# Reshaping a nanobody against a bacterial hydroxylase

A tryptophan sits in a loop near the tail of this target, a hydroxylase from Pseudomonadota, offering a broad aromatic face and a hydrogen-bond donor. The binder is a nanobody, with three binding loops (CDR1 to CDR3) on a framework. All structures, and every shift in binding described here, come from computation and have not been checked by experiment.

Target sequence, possibly a single domain: MSEADILDALHSVDDPEAGMSVVDLGLVYRVSASDNHVKVEMTMTSPACPLGDYLTDAVAEAVRRVSPDAEVEVVLVWDPPWTPERMSPEAQKRFGWTS

Starting nanobody: EVQLVESGGGLVRAGGSLRLSCAASLRTSPGVHVYMGWFRQDPGKEREFVAAINWDTGSTSYPDSVKGRFTISKDNARNAVYLQMNNLKPEDTAVYYCAVKLLYLRTLRTQDYWGQGTQVTVSS

Here is the predicted structure of the unmutated complex.
């Protein structure tokens, strides 16, 4: 399963407050895939965000669905800090002002 | 609560320039991301986006109708934003509103605040 296929699967993982995927929100910093190991490095919009465990668990589940034989590791990282400019152009239009 | 005070509007001939100012009663916070900007409105129409600045990063945005003619800038010390309007056209005539959008990073909810507006009139 390619890193691109894993990223595509993560588009199904929504932040329930925002109603947008973790990928569109720019929360996924890196996906690394090797033979039987998948590592996802991700963040939250704020260290005070209460959804950390929920979203990391949901990401791990989405990866297991497309890579059932892989060991899955999901790691929260905080450097660099998240900013709204990491969001997809579509997500930025939703939270900013439309042109 | 955010309070906004606009100034700098007035009458100018086509081709001229004006600089609008907006002072905000605003404090930045690690949990809140701030956009500031300008909108304009003709009577009976919806407010039209004119310019925005991401307060934290300095990144700016404009629609095509004003790009190259209008420039938004900020002054962190005065908690203020400015709109430099050059090469003004009669179609730029409108009430201009300063605006703030707060994005609460914990919840991704937003809150908008609006000034009372300043009239800009561009005569031919």
């Amino acid at each position: 399963m390619s890193e691109a296929d894993i990223l595509d699967a993560l588009h199904s993982v929504d932040d329930p407050e925002a109603g947008m995927s973790v990928v569109d929100l720019g929360l996924v910093y890196r996906v690394s895939a090797s033979d039987n190991h998948v590592k996802v490095e991700m963040t939250m919009t704020s260290p005070a965000c209460p959804l950390g465990d929920y979203l990391t668990d949901a990401v791990a589940e989405a990866v297991r669905r497309v890579s059932p034989d892989a060991e899955v590791e999901v790691v929260l990282v905080w450097d660099p800090p998240w900013t709204p400019e990491r969001m997809s152009p579509e997500a930025q239009k939703r939270f900013g002002w439309t042109s | 609560e955010v309070q906004l005070v606009e100034s700098g509007g007035g009458l100018v001939r086509a081709g001229g320039s004006l600089r609008l100012s907006c002072a905000a009663s605003l404090r930045t916070s690690p949990g809140v991301h701030v956009y500031m900007g300008w909108f304009r409105q003709d009577p009976g129409k919806e407010r039209e986006f004119v310019a925005a600045i991401n307060w934290d990063t300095g990144s700016t945005s404009y629609p095509d109708s004003v790009k190259g003619r209008f420039t938004i800038s900020k002054d962190n010390a005065r908690n203020a934003v400015y709109l430099q309007m050059n090469n003004l056209k009669p179609e730029d005539t409108a009430v201009y509103y300063c605006a703030v959008k707060l994005l609460y990073l914990r919840t991704l909810r937003t809150q908008d605040y609006w000034g009372q507006g300043t009239q800009v009139t561009v005569s031919s």

Numbering runs sequentially along each chain and follows no antibody scheme. Each round alters the working design, the best nanobody so far, and is judged against it. Substituted residues always belong to the binder.

## Round 1: phenylalanine in place of Tyr35, isoleucine in place of Ser59

These positions lie in CDR1 and CDR2. The starting nanobody has no reliable placement on the target, so their original contacts are unknown.

The pair is predicted to boost binding and enters the working design. Phe35 rests against the target's Pro84 and Trp97, and Ile59 against its Glu85. Greater hydrophobicity may help the loops settle, but neither substitution can be credited alone.

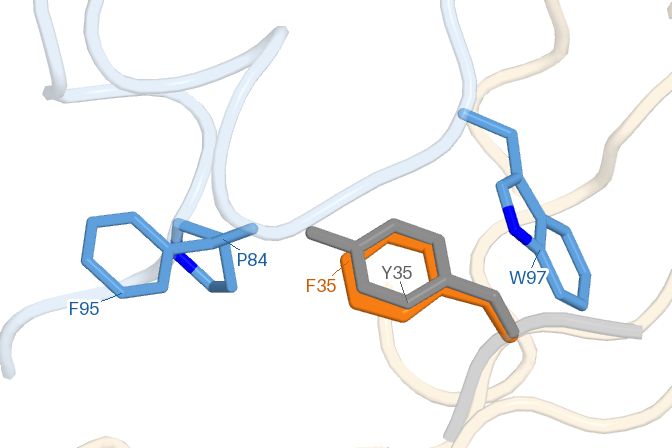
Phenylalanine in place of Tyr35 near target Pro84, Phe95 and Trp97, with the old side chain gray, the new one orange and the target's residues blue. Dashes in these pictures mark polar contacts in a single prediction; only those that persist from model to model count as bonds in the text.

## Round 2: asparagine in place of Asp56

Asp56, in CDR2, makes no lasting contact with the target.

Predicted affinity increases, and the substitution is kept. Asn56 makes no lasting contact either, and binder Ala52 slips off target Trp97, so contacts do not explain the gain. Removing a negative charge from a loop facing target Glu85 may help.

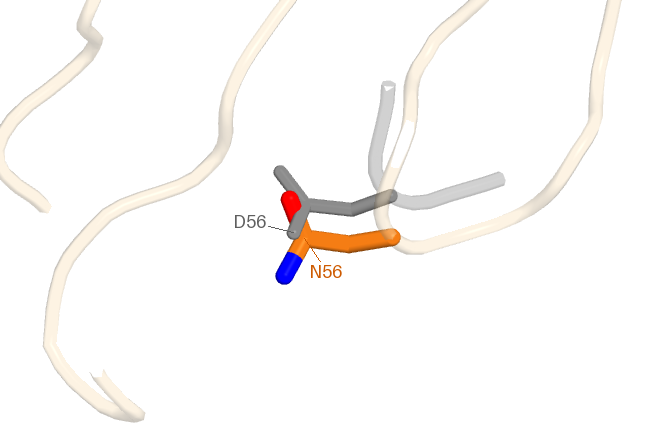
Asparagine in place of Asp56, with no target residue close enough to draw.

## Round 3: isoleucine in place of Thr57

Thr57 of CDR2 touches the target's Thr83 and Glu85, hydrogen-bonding to the latter.

The result is a large predicted loss, so threonine stays. Isoleucine still meets Glu85 but gives up Thr83 and the hydrogen bond. Both side chains branch alike, suggesting that the hydroxyl matters here.

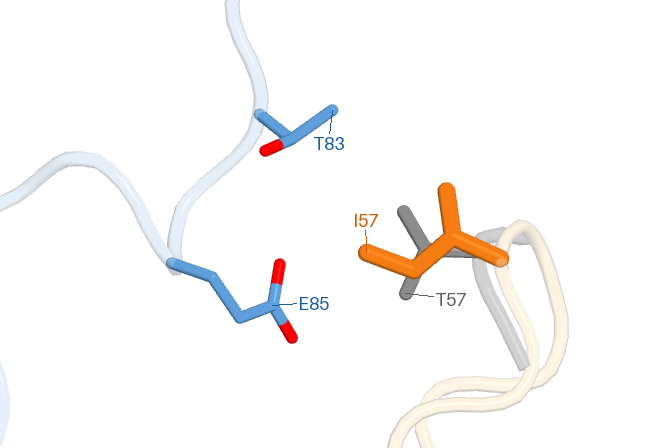
Isoleucine in place of Thr57, beside target Thr83 and Glu85.

## Round 4: leucine in place of Ile59, glycine in place of Asp112

Ile59 lies against target Glu85, while Asp112 in CDR3 only grazes target Trp97.

Predicted binding is much weaker, and both are discarded. Leu59 still reaches Glu85, but Gly112 has no stable contact. Binder Thr57 loses its hydrogen bond to Glu85, although Ala52 regains Trp97. Altered branching in CDR2 or a looser CDR3 could be responsible.

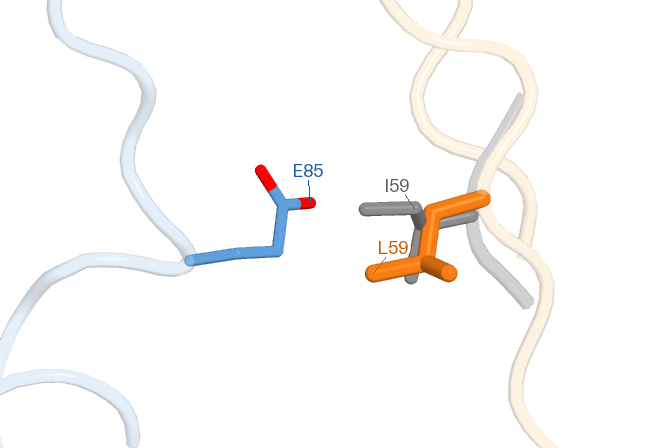
Leucine in place of Ile59, beside target Glu85.

## Round 5: histidine in place of Gly37, serine in place of Leu105

Gly37 of CDR1 brushes target Trp97. Leu105 of CDR3 leans on target Trp82, and its backbone hydrogen-bonds to target Thr45.

This variant comes out far behind in the prediction and is dropped. His37 meets Trp97 and bonds to its backbone, while Ser105 keeps Thr45 but loses Trp82. Binder Phe49 shifts from target Trp97 to Ser99, binder His33 leaves target Thr83, and the Thr57 hydrogen bond disappears. Crowding at position 37, lost packing at 105, or both may be the cause.

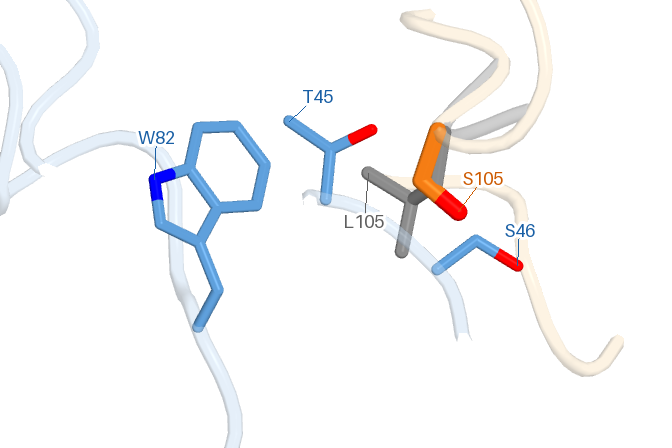
Serine in place of Leu105, near target Thr45, Ser46 and Trp82.

## Round 6: arginine in place of Lys101

Lys101 in CDR3 lies along the target's Phe95, Gly96 and Trp97.

Predicted binding is essentially unchanged, and lysine remains. Arginine keeps only Trp97, but binder Phe49, Ala52 and Arg106 pick up target Ser99, Trp97 and Pro50, respectively. The gains and losses may cancel.

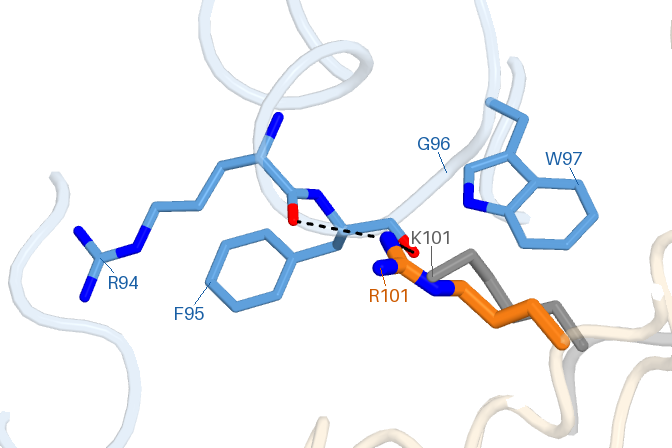
Arginine in place of Lys101, near target Arg94, Phe95, Gly96 and Trp97.

## Round 7: tyrosine in place of Arg106

Arg106, also in CDR3, touches target Ala48.

Predicted affinity decreases, so arginine is retained. Tyrosine covers the target's Ala48, Cys49 and Pro50, and binder Ala52 regains Trp97, but binder Leu108 comes off target Trp82. The wider contact may not repay that loss or the removal of a positive charge facing an acidic protein.

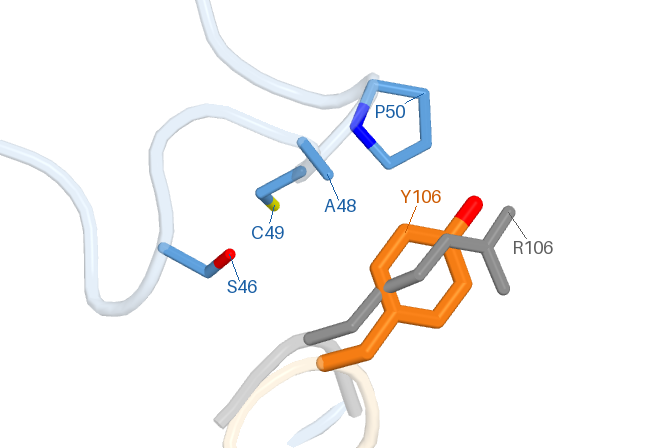
Tyrosine in place of Arg106, near target Ser46, Ala48, Cys49 and Pro50.

## Round 8: aspartate in place of Asn54

Asn54 of CDR2 sits against target Glu85 and hydrogen-bonds to it.

The substitution is predicted to diminish binding and is set aside. Aspartate replaces a hydrogen-bond donor with a negative charge close to Glu85. Repulsion could also explain why binder His33 leaves target Thr83, Thr57 loses its hydrogen bond, and Leu108 leaves target Trp82.

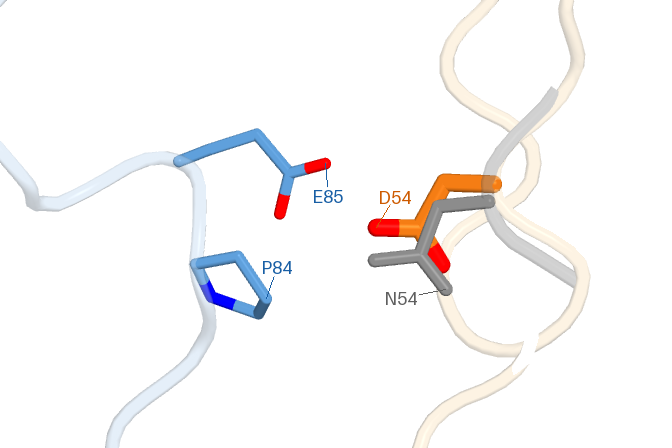
Aspartate in place of Asn54, near target Pro84 and Glu85.

## Round 9: methionine in place of Val100, threonine in place of Leu105

Val100 in CDR3 scarcely reaches target Trp97. Leu105 contacts target Trp82 and bonds through its backbone to Thr45.

The prediction shows no real change, and neither is adopted. Met100 remains marginal, while Thr105 preserves both interactions. Threonine's methyl group may supply the packing that serine lacks, though both were tried alongside another substitution.

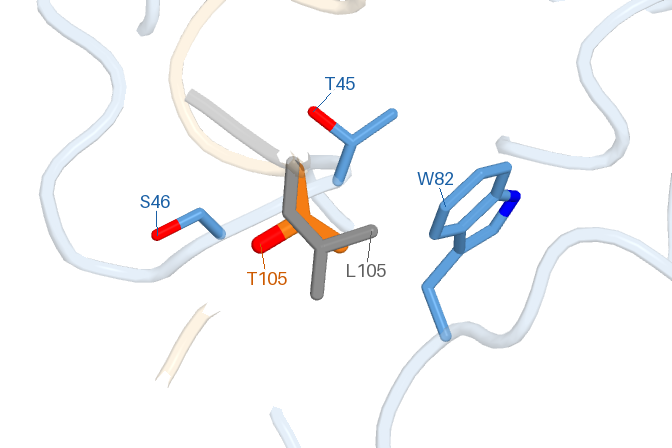
Threonine in place of Leu105, near target Thr45, Ser46 and Trp82.

## Round 10: phenylalanine in place of Leu103

Leu103 of CDR3 rests on the target's Pro84 and Phe95.

This variant comes out ahead in the prediction and becomes the working design. Phe103 keeps both partners and adds target Trp82 and Met87, so its ring probably fills this hydrophobic patch more completely. Binder Ala52, Leu105 and Arg106 also gain target Trp97, Pro84 and Cys49, respectively.

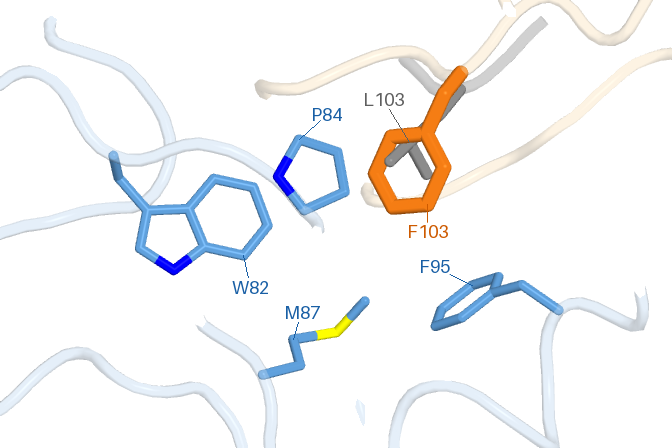
Phenylalanine in place of Leu103, among target Trp82, Pro84, Met87 and Phe95.

## Round 11: glutamate in place of Asp112

Asp112 makes only glancing contact with target Trp97.

Predicted binding is weaker, and aspartate stays. The longer glutamate hydrogen-bonds to Trp97, but binder Arg106 loses target Cys49. Forming the new bond may pull CDR3 out of position.

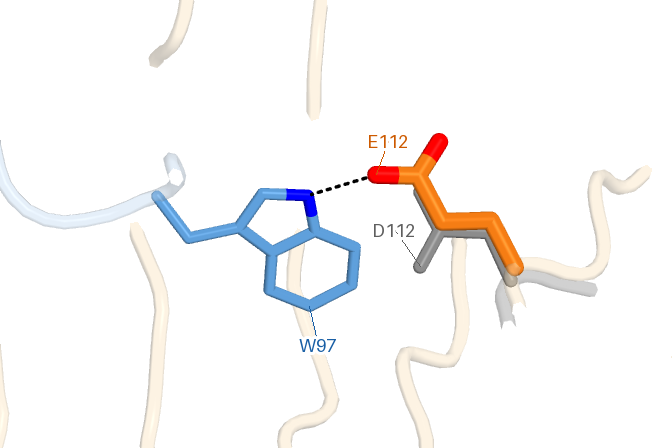
Glutamate in place of Asp112, beside target Trp97.

## Round 12: asparagine in place of Gly37, lysine in place of Leu108

Gly37 skims target Trp97, while Leu108 in CDR3 nestles among the target's Ala18, Leu25, Thr45 and Trp82.

A large predicted loss rules out the pair, and the nanobody can no longer be placed reliably. Lysine would bring charge into a mostly nonpolar pocket, and asparagine might crowd Trp97. Their effects cannot be separated.

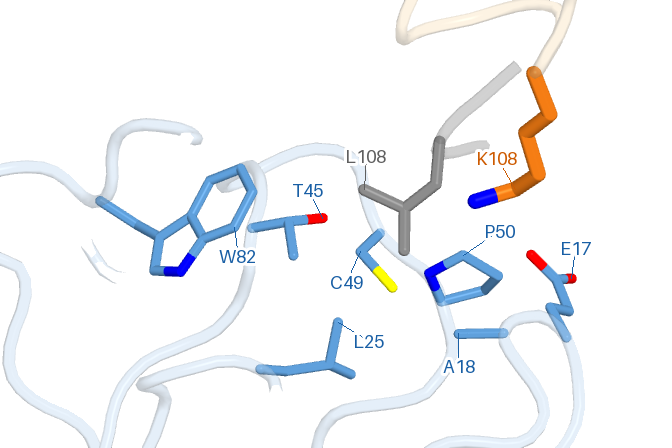
Lysine in place of Leu108, overlaid on the earlier design's pose near target Ala18, Leu25, Thr45 and Trp82.

## Round 13: leucine in place of Gly37

Gly37, with no side chain, lies just within reach of target Trp97.

Predicted affinity falls, so glycine is kept. Leucine contacts Trp97, but binder Phe39, Ala52 and Ala99 all lose it. Glycine apparently leaves room for the tryptophan to settle among those residues, a reading that also fits the histidine and asparagine variants.

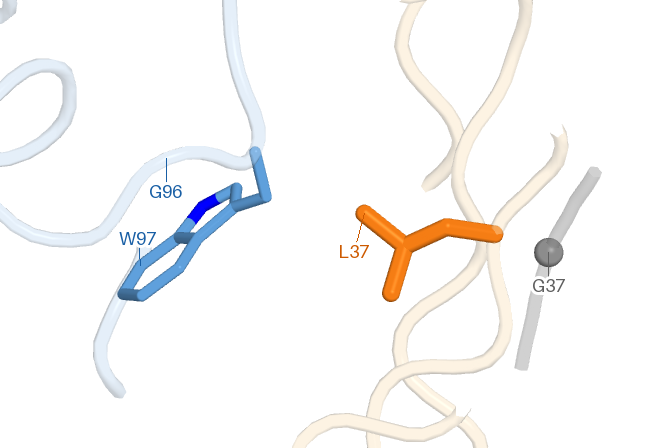
Leucine in place of Gly37, near target Gly96 and Trp97.

## Round 14: methionine in place of Leu108

Leu108 occupies the pocket formed by target Ala18, Leu25, Thr45 and Trp82.

The outcome is a predicted loss, leaving the working design as it is. Methionine trades target Leu25 for Phe95 and keeps the other partners. Compact, branched leucine may fit better than a flexible chain.

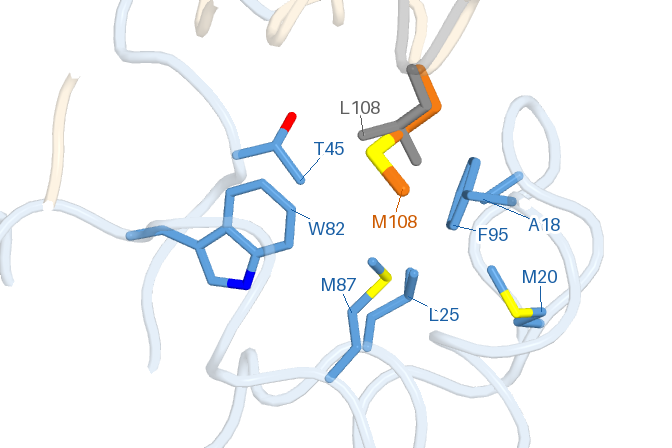
Methionine in place of Leu108, among target Ala18, Leu25, Thr45, Trp82 and Phe95.

## Round 15: glutamate in place of Phe35

Phe35 spans the target's Pro84 and Trp97.

Glutamate is predicted to diminish binding sharply and is rejected. No dependable pose remains. The likely costs are a lost aromatic surface and a negative charge against nonpolar rings, near target Glu85.

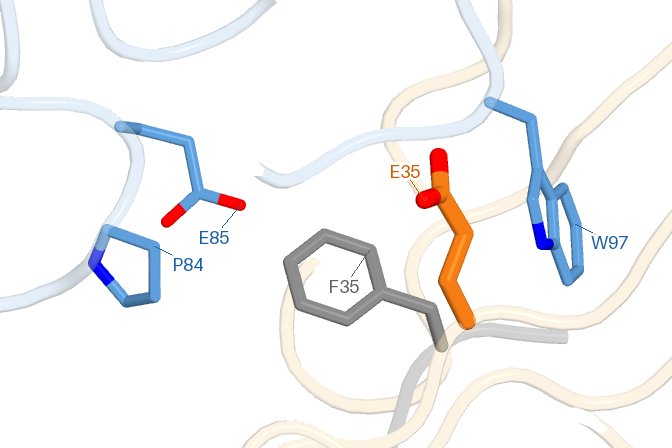
Glutamate in place of Phe35, near target Pro84, Glu85 and Trp97.

## Round 16: asparagine in place of Ile59, leucine in place of Lys101

Ile59 touches target Glu85. In the current working design, Lys101 lies on target Trp97 and hydrogen-bonds to the backbone of Phe95.

Predicted binding is far weaker, and neither is carried forward. The variant lacks a trustworthy pose. Leucine cannot make lysine's side-chain hydrogen bond, and asparagine offers less nonpolar surface than isoleucine, so either could contribute.

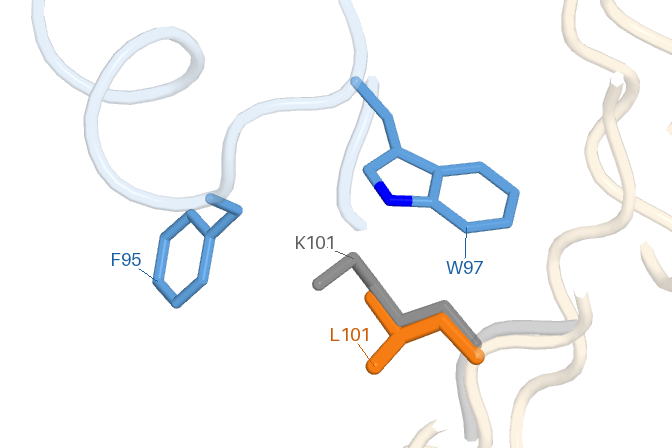
Leucine in place of Lys101, overlaid on the earlier design's pose near target Phe95 and Trp97.

## Round 17: tyrosine in place of Leu105

Leu105 now touches target Trp82 and Pro84, with its backbone still bonded to Thr45.

Predicted affinity drops steeply, so leucine remains. The placement of the nanobody becomes uncertain. Tyrosine may be too bulky for a spot that accepts leucine and, in an earlier pairing, threonine.

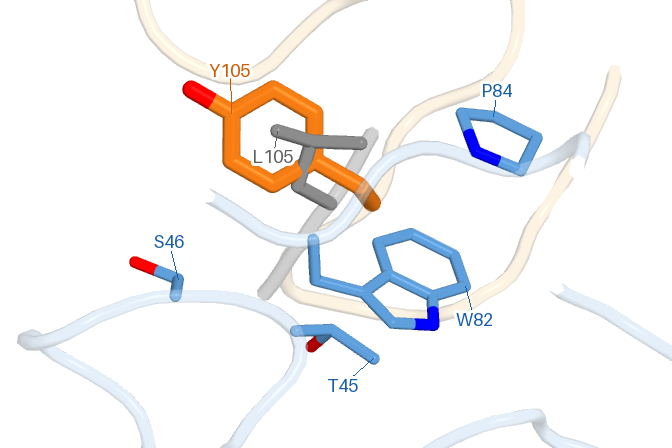
Tyrosine in place of Leu105, near target Thr45, Ser46, Trp82 and Pro84.

## Round 18: phenylalanine in place of Asn54

Asn54 contacts target Glu85 and donates a hydrogen bond to it.

The variant falls far behind in the prediction and is discarded. It has no convincing pose. Phenylalanine adds bulk and, like aspartate, cannot donate the bond, suggesting that this position needs a small polar donor.

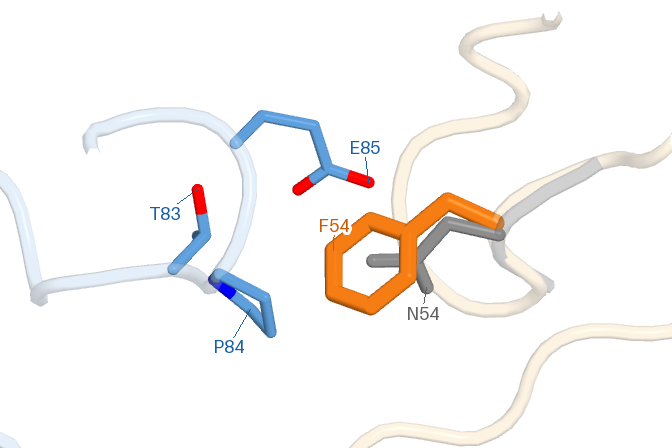
Phenylalanine in place of Asn54, overlaid on the earlier design's pose near target Thr83, Pro84 and Glu85.

## The resulting nanobody

The best design is the one from round 10, carrying Phe35, Asn56, Ile59 and Phe103. Its predicted binding is far stronger than that of the starting nanobody, although the modelled interface is only moderately certain.

Final nanobody: EVQLVESGGGLVRAGGSLRLSCAASLRTSPGVHVFMGWFRQDPGKEREFVAAINWNTGITSYPDSVKGRFTISKDNARNAVYLQMNNLKPEDTAVYYCAVKLFYLRTLRTQDYWGQGTQVTVSS

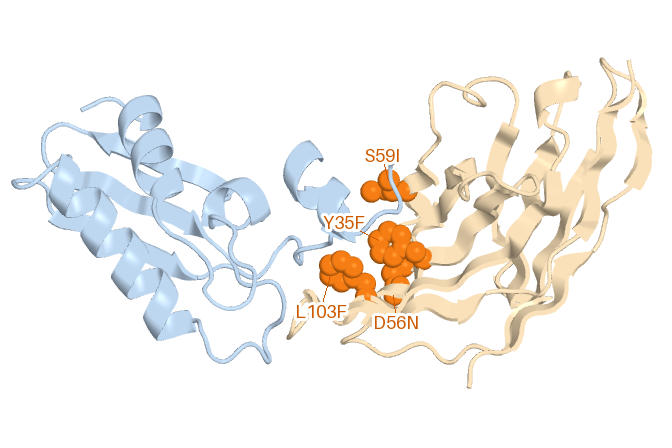
The whole final complex, with the target pale blue, the binder pale orange and the side chains that differ from the start as orange spheres.

## What this target wants from a binder

The predictions favor a nonpolar cradle for target Trp97, built from binder Phe35, Ala52, Ala99 and framework Phe39 and Phe49, with Gly37 leaving space. Binder Lys101 adds packing and a hydrogen bond to the backbone of target Phe95, and arginine appears tolerable there.

Around target Trp82 and Pro84, they favor hydrophobic CDR3 side chains of the proper size: aromatic Phe103, a modest residue such as Leu105 with its backbone bonded to target Thr45, and branched Leu108 reaching target Leu25.

Near target Thr83 and Glu85, they favor a CDR2 with Asn54 as a donor, neutral Asn56, Ile59 and Thr57, although Thr57 touches only Thr83 in the final model.

They disfavor negative charge at binder positions 35 and 54, bulk at 37, and large rings at 54 and 105. They also discourage chasing a new contact at the expense of existing ones, as Leu37, Tyr106 and Glu112 each show.